# Designing a nanobody against Arthrobacter FliW

The nanobody in this study covers a surface of strands and loops on the flagellar assembly protein FliW from Arthrobacter. Small and hydrophobic side chains make up much of this patch, with a few charged ones among them.

Target sequence: MSVVELPVPAQLLFVAPPPGLEPAVKFTLAAIADATGLFSLTANDGSARLYLVDAATHLPHYTPQLDDTELSSIGTDAAGVTVLVVVNPGVQSTVNLAAPLLLNSQSGSCAQVILETGDWPLRAPLTPAG

Starting nanobody: QVQLVESGGGSVQAGGSLRLSCAASGVTDSINTMGWFRQAPGKQREFVAAINLRTGGTYYADSVKGRFTITRDNAKNTMYLQMDSLKPEDTAVYYCNALSLPSIDRIQEYWGQGTQVTVSS

Folding the sequences together gives this model.
Amino acid sequence: MSVVELPVPAQLLFVAPPPGLEPAVKFTLAAIADATGLFSLTANDGSARLYLVDAATHLPHYTPQLDDTELSSIGTDAAGVTVLVVVNPGVQSTVNLAAPLLLNSQSGSCAQVILETGDWPLRAPLTPAG
Amino acid sequence: QVQLVESGGGSVQAGGSLRLSCAASGVTDSINTMGWFRQAPGKQREFVAAINLRTGGTYYADSVKGRFTITRDNAKNTMYLQMDSLKPEDTAVYYCNALSLPSIDRIQEYWGQGTQVTVSS
Repeated sequence: MSVVELPVPAQLLFVAPPPGLEPAVKFTLAAIADATGLFSLTANDGSARLYLVDAATHLPHYTPQLDDTELSSIGTDAAGVTVLVVVNPGVQSTVNLAAPLLLNSQSGSCAQVILETGDWPLRAPLTPAG
Repeated sequence: QVQLVESGGGSVQAGGSLRLSCAASGVTDSINTMGWFRQAPGKQREFVAAINLRTGGTYYADSVKGRFTITRDNAKNTMYLQMDSLKPEDTAVYYCNALSLPSIDRIQEYWGQGTQVTVSS
């Protein structure tokens, strides 16, 4: 699992629309300054904006089993994949560990996958990386 | 807390221009990003434009690129949206939005009350 290494702002192309955001597949990923590993993800058609954390940076114990078919669909493997996790803003921010975004940092190809194993919570507390 | 107040909405003929303003007040030190969303009757709220206050980077939805420009007046703690070449499809309530980031575990969004923009053909 790799950190985000592509220059931002970057165009991402989802192989299929993220669940609930149909038909959007073109998104812009932008870094949030002064918050290393925090990004915004905005649909180019304006239909959605999400906030993401780089799991390698902020969730070092997050070890989901990722399907090789999903990784191949975006042109990467388990060693090369960048994992981004949706942040729910709030007075205590939470993260959705059940539905990570998989990113190929070389190509900008992306997919959101729903993890059906491992009992990953939809709203885990986000703790500062220290 | 942050309070956001929009102004500058109104009615204009297609092809015309409007300038929206959003004044931020309260605890504004941790505001990282400001932007605009809009919602037309019967539609979901959609992103329009944003500006990152640390870098000055701007971002636009495809439907407004080249027609809308987001800027900030640092002296007045105010963000602007210049809307040119307006179309009837731009008719909506426009909401100011701010992202406050005192720490990574306290990411907070604030919304204004909205200002109506109506573009007649």

Residues are numbered sequentially along each chain, with no antibody numbering scheme. Every structure and outcome here comes from computation, and none has been measured in an experiment.

At the start, the binder's framework lies against target T42, N44, G46 and R49. CDR1 and CDR2 meet target A33 and its neighbours, while CDR3 spreads over target L38, Y51, H58 and the loop from P89 to S93. Each round alters the best design so far, called the reference, and is compared with it.

## Round 1: N52F

The N52F substitution is predicted to compromise affinity severely. In the reference, CDR2 residue N52 only grazes target A31, I32 and A33. With phenylalanine, no reliable pose emerges, so there are no new contacts to inspect. The position may lack room for an aromatic ring, and N52 stays.

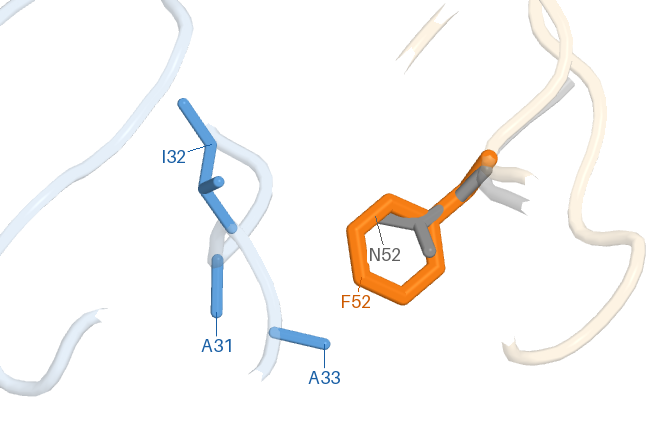
N52F beside target A31, I32 and A33, with the old side chain in gray, the new one in orange and target residues in blue. In every panel, a dashed line is a polar contact in that particular model; some don't hold up in repeat predictions, and the text doesn't count them.

## Round 2: Y59H

The binder is altered by Y59H, and its predicted grip on the target tightens. In CDR2, the tyrosine rests on target P9 and A30, whereas the histidine lies against target T28 and T42. A smaller polar ring may suit these threonines. Elsewhere, binder F47 gains packing on target R49, while binder R54 and E109 lose theirs on target A33 and Y51, respectively, so the benefit may not be purely local. This variant becomes the reference.

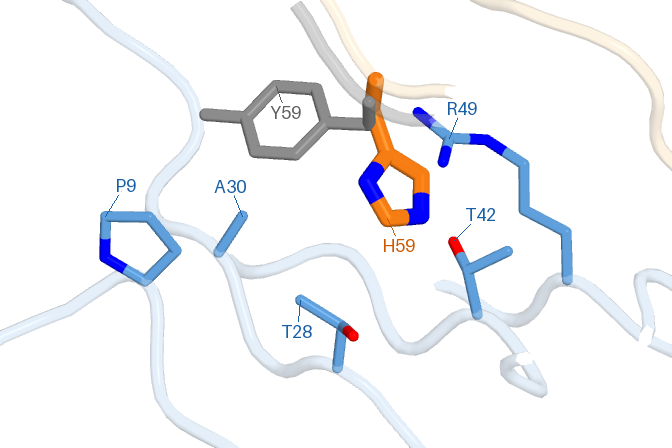
Y59H with target P9, T28, A30, T42 and R49.

## Round 3: D105N

The modeled complex suggests that D105N leaves binding about unchanged. Both versions of this CDR3 residue hydrogen-bond to target S93 through their backbone and touch target P128, and asparagine also reaches target L126. Backbone bonds need no particular side chain, which may explain why the charge is dispensable. The reference keeps D105.

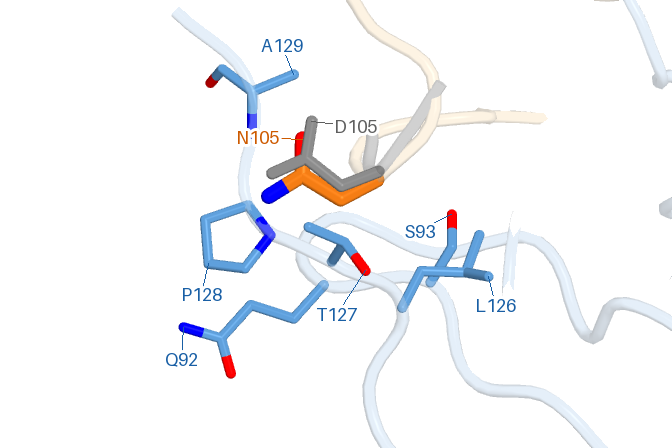
D105N with target S93, L126, T127 and P128.

## Round 4: Q108E

Predicted affinity for the Q108E variant goes down. The CDR3 glutamine packs against target V91, but glutamate only brushes G90 and V91. Binder I107 picks up target V87, while binder D105 loses its backbone-to-backbone bond with target S93. The two side chains are nearly the same shape, so the likely problem is a negative charge beside an uncharged loop. Q108 stays.

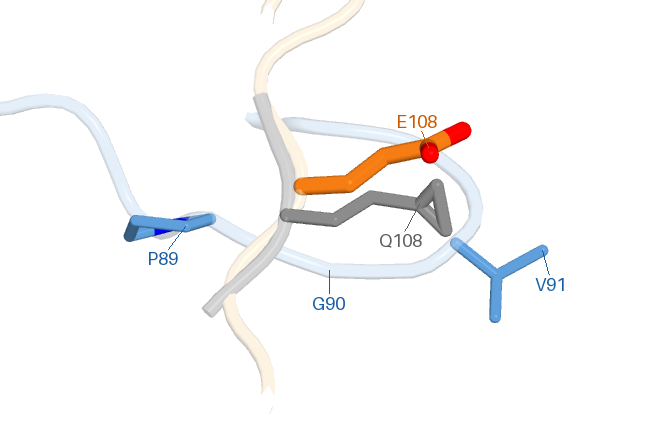
Q108E beside target P89, G90 and V91.

## Round 5: N97R

The N97R variant seems, in the prediction, to bind far less strongly than the reference. N97, at the base of CDR3, has only slight contact with target Y51, and the arginine variant has no dependable pose. In the starting design N97 hydrogen-bonds to target R49, so a long, positive side chain here could crowd or repel that arginine. The substitution is dropped.

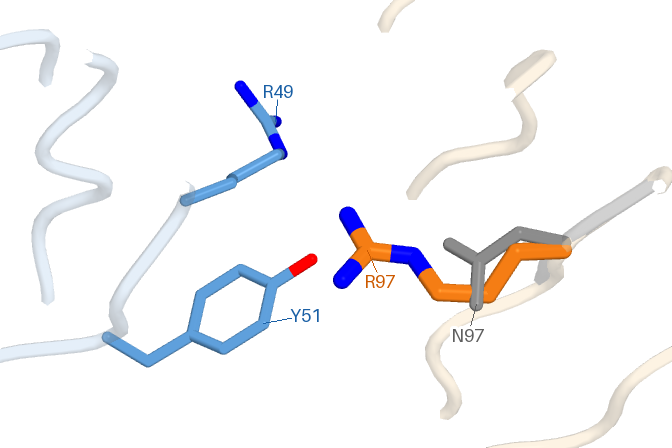
N97R laid onto the reference pose, near target R49 and Y51.

## Round 6: E109N

The E109N substitution sharply lowers predicted affinity. In the reference, this CDR3 glutamate packs against target P89, and with asparagine the binder cannot be placed with confidence. In the starting design E109 also pairs with target R49 and hydrogen-bonds to target Y51. Its reach and its charge may therefore both matter, although this substitution cannot separate them. E109 is retained.

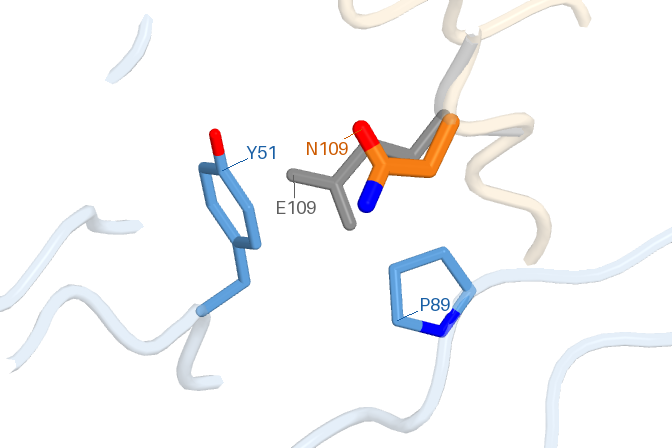
E109N laid onto the reference pose, near target Y51 and P89.

## Round 7: T55V and I104P

The binder is altered by T55V and I104P together, and its predicted grip stays much as it was. In CDR2, valine packs on target A33, which threonine only skims. In CDR3, isoleucine lies against target L38, H58 and P128, but proline holds no consistent contact. Binder D105 also loses its backbone-to-backbone bond with target S93. A gain might be offsetting a loss, or both changes might matter little. Neither is carried forward.

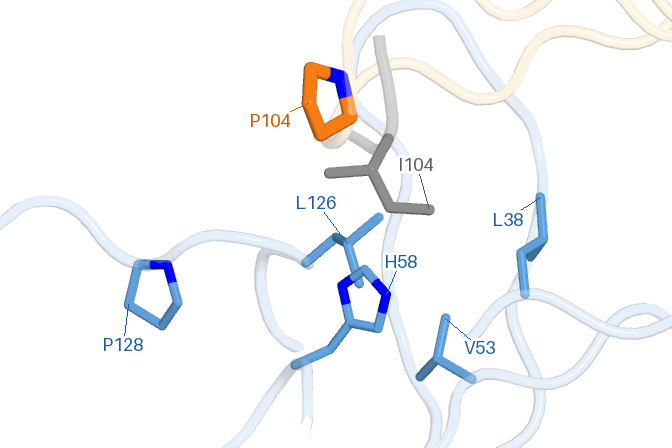
I104P with target L38, V53, H58, L126 and P128.

## Round 8: A50I and N52Y

The model suggests that A50I with N52Y greatly loosens binding. In the reference, these CDR2 residues make only glancing contact, A50 with target R49 and N52 with target A33. The double variant finds no convincing pose. Neither substitution can be blamed alone, but the result echoes round 1 and fits a shortage of space around position 52. Both are discarded.

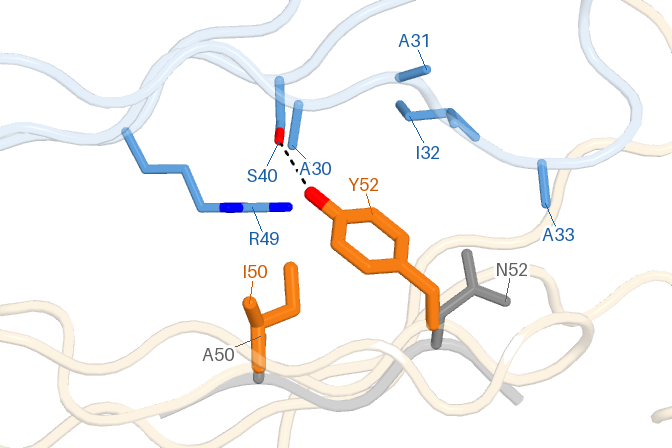
A50I and N52Y with target A30, A31, I32, A33, S40 and R49.

## Round 9: R106K

Predicted affinity for the R106K variant goes up. Arginine and lysine at this CDR3 position both sit at the fringe of target G90, V91 and S93, and both are positive. The one new contact is between binder Q108 and target G90. Lysine may let the loop settle differently, but the contacts do little to explain the gain. K106 joins H59 in the reference.

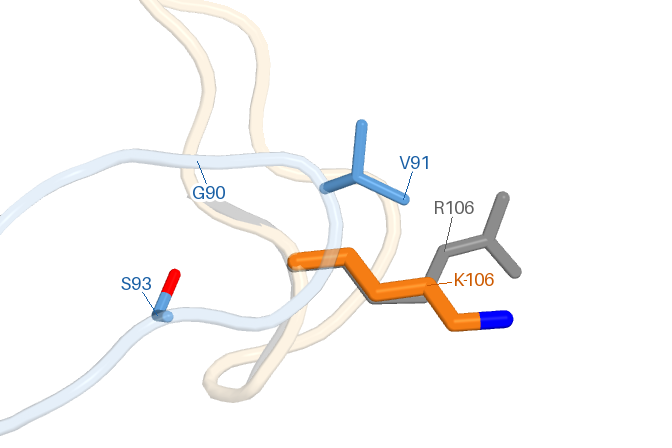
R106K beside target G90, V91 and S93.

## Round 10: Q108D

It seems from the model that the Q108D variant binds far less strongly than the reference. Glutamine now rests on target G90 and V91, whereas aspartate leaves the complex without a trustworthy pose. Together with round 4, this suggests that an acid is poorly tolerated here, perhaps because it must shed water without finding a positive partner. Q108 remains.

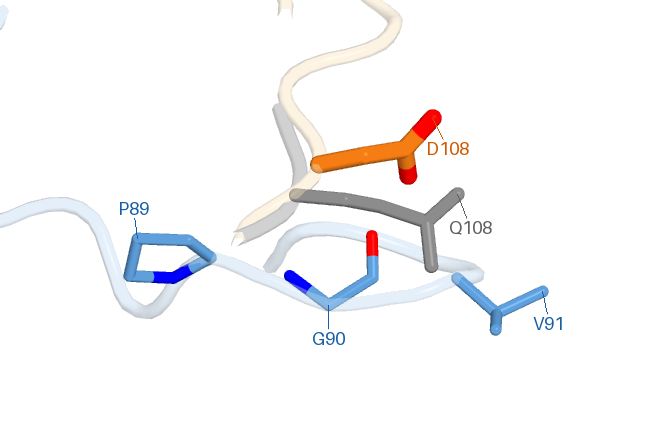
Q108D beside target P89, G90 and V91.

## Round 11: T55D and I104V

The T55D and I104V substitutions together boost predicted affinity. Aspartate packs on target A33, where threonine hardly makes contact. Valine keeps isoleucine's hydrophobic contacts with target L38 and H58 but no longer reaches P128.

The rest of CDR3 adjusts. Binder D105 gains target L126 and loses its backbone bonds to target S93, while binder I107 gains target V87 and binder Q108 leaves target G90. Closer hydrophobic packing may outweigh the lost bonds, though the credit cannot be divided between the substitutions. Both enter the reference.

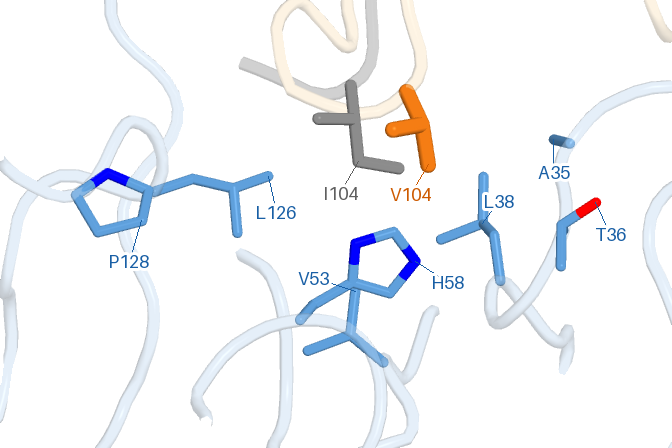
I104V with target L38, V53, H58, L126 and P128.

## Round 12: L101F

The binder is altered by L101F, and its predicted grip loosens greatly. The CDR3 leucine packs on target L38, and phenylalanine touches both A35 and L38. Binder R54 regains target A33, binder D105 regains a backbone bond to target S93, and binder Q108 packs on target V91. Only the contact between binder I107 and target V87 disappears.

These contacts do not explain the drop, though the rigid ring may fit awkwardly. A busier interface need not be a better one, and L101 stays.

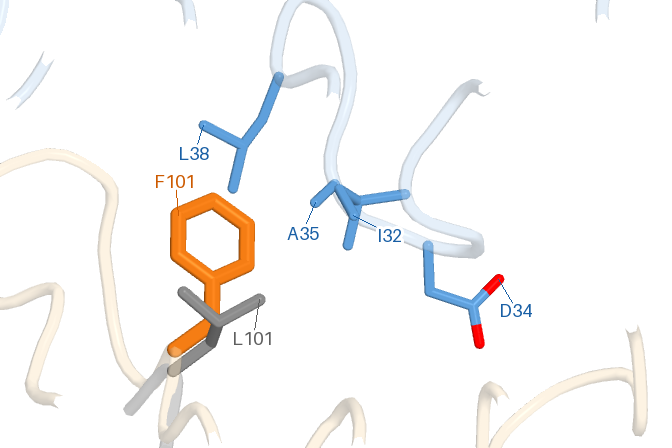
L101F with target I32, D34, A35 and L38.

## Round 13: L99R and D105G

The modeling suggests that L99R with D105G loosens binding drastically. In the reference CDR3, L99 packs on target Y51, and D105 on target L126 and T127. No reliable complex is obtained for the variant. Arginine puts a charge into a hydrophobic contact, while glycine removes a side chain and makes the loop more flexible. Either could be responsible, and neither is kept.

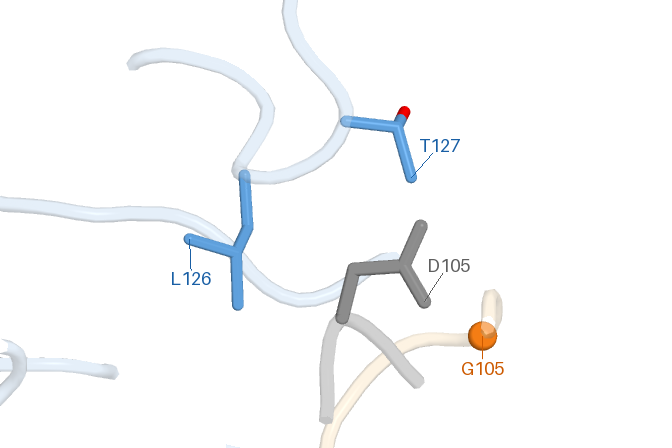
D105G laid onto the reference pose, near target L126 and T127.

## Round 14: Q108N

Predicted affinity for the Q108N variant stays about the same. In this reference, glutamine only lightly touches target P89, G90 and V91, and asparagine does likewise. Binder D105 loses its contact with target L126. Asparagine is about the size of aspartate, so its tolerance points to charge as the problem in rounds 4 and 10, although the references differ. Q108 is kept.

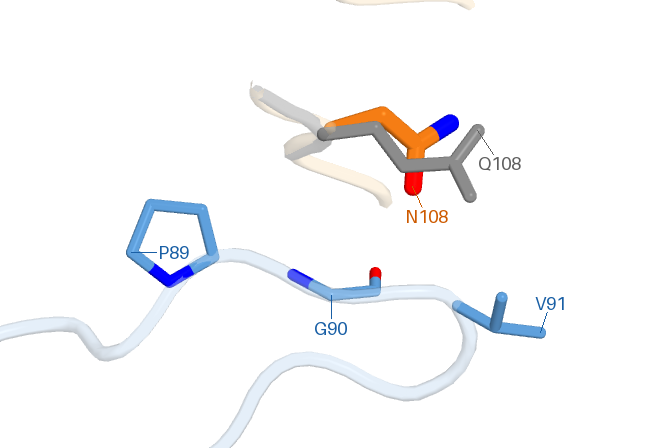
Q108N beside target P89, G90 and V91.

## Round 15: D105Y

The D105Y variant appears, in the prediction, to bind more strongly than the reference. Aspartate lies against target L126 and T127. Tyrosine keeps those contacts, adds packing on target H58 and P128, and hydrogen-bonds to H58. Binder L101 also gains target A35, and binder Q108 regains target G90.

A broad ring with a polar tip plausibly suits this partly hydrophobic patch. Removing the charge alone did little in round 3, so the added reach probably matters. Y105 enters the reference.

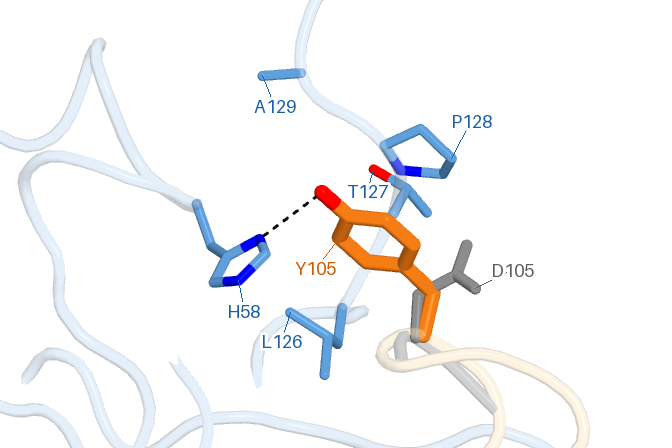
D105Y with target H58, L126, T127, P128 and A129.

## Round 16: R54I

The R54I substitution leaves predicted affinity essentially intact. The CDR2 arginine packs on target D34 and forms a salt bridge with it. Isoleucine gives up the bridge but packs on both A33 and D34. The extra packing may compensate, or the bridge may contribute little to begin with. R54 stays.

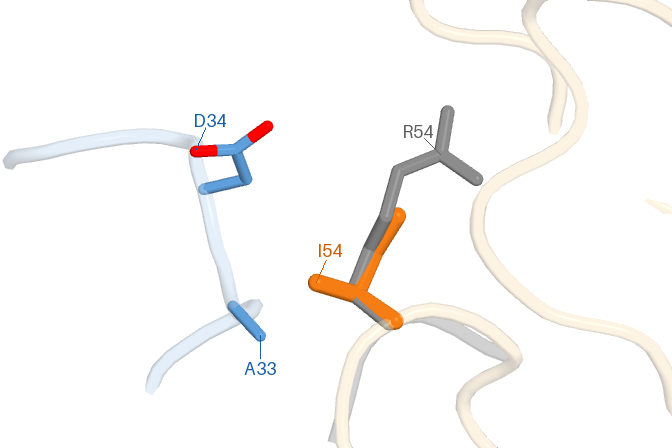
R54I beside target A33 and D34.

## The resulting design

The best design overall comes from round 15 and carries T55D, Y59H, I104V, D105Y and R106K. Its interface is modeled with confidence, and it is predicted to bind far better than the starting nanobody.

Final sequence: QVQLVESGGGSVQAGGSLRLSCAASGVTDSINTMGWFRQAPGKQREFVAAINLRDGGTHYADSVKGRFTITRDNAKNTMYLQMDSLKPEDTAVYYCNALSLPSVYKIQEYWGQGTQVTVSS

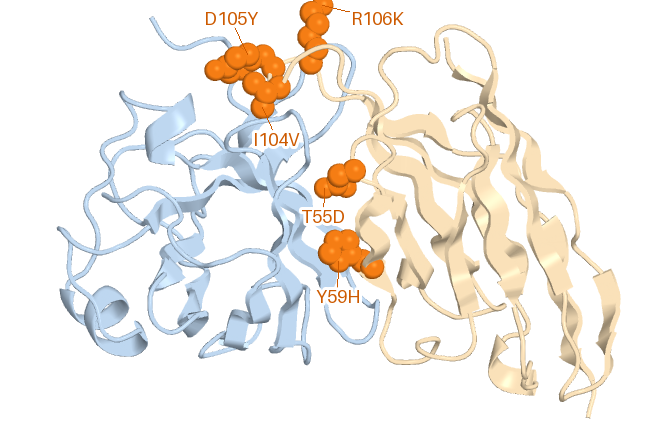
The whole final complex, with the target in pale blue, the binder in pale orange and side chains that differ from the start as orange spheres.

## What this target wants from a binder

The predictions favor a CDR3 that lays aliphatic side chains on the target's hydrophobic surface. Binder L99 meets target Y51, while binder L101, V104 and I107 gather around target L38. The backbone of I107 also bonds to target G90 and S93. Tyrosine is favored at binder position 105, where it spans target H58 and L126 to P128. The models also prefer lysine at 106, a neutral amide at 108 and glutamate at 109.

Outside CDR3, binder F37 and F47 pack on target R49, binder D62 meets target N44, and binder N32 bonds to the backbone of target A33. These contacts persist from the start but are not tested by substitution. Histidine is favored at binder position 59, although it ends up on target P9 and A30, so its threonine contacts in round 2 may be incidental. Position 54 accepts arginine or isoleucine, and D55 is supported only in combination with V104.

The predictions argue against aromatic rings at binder positions 52 and 101, arginine at 97, acids at 108, asparagine at 109, and the pairing of L99R with D105G.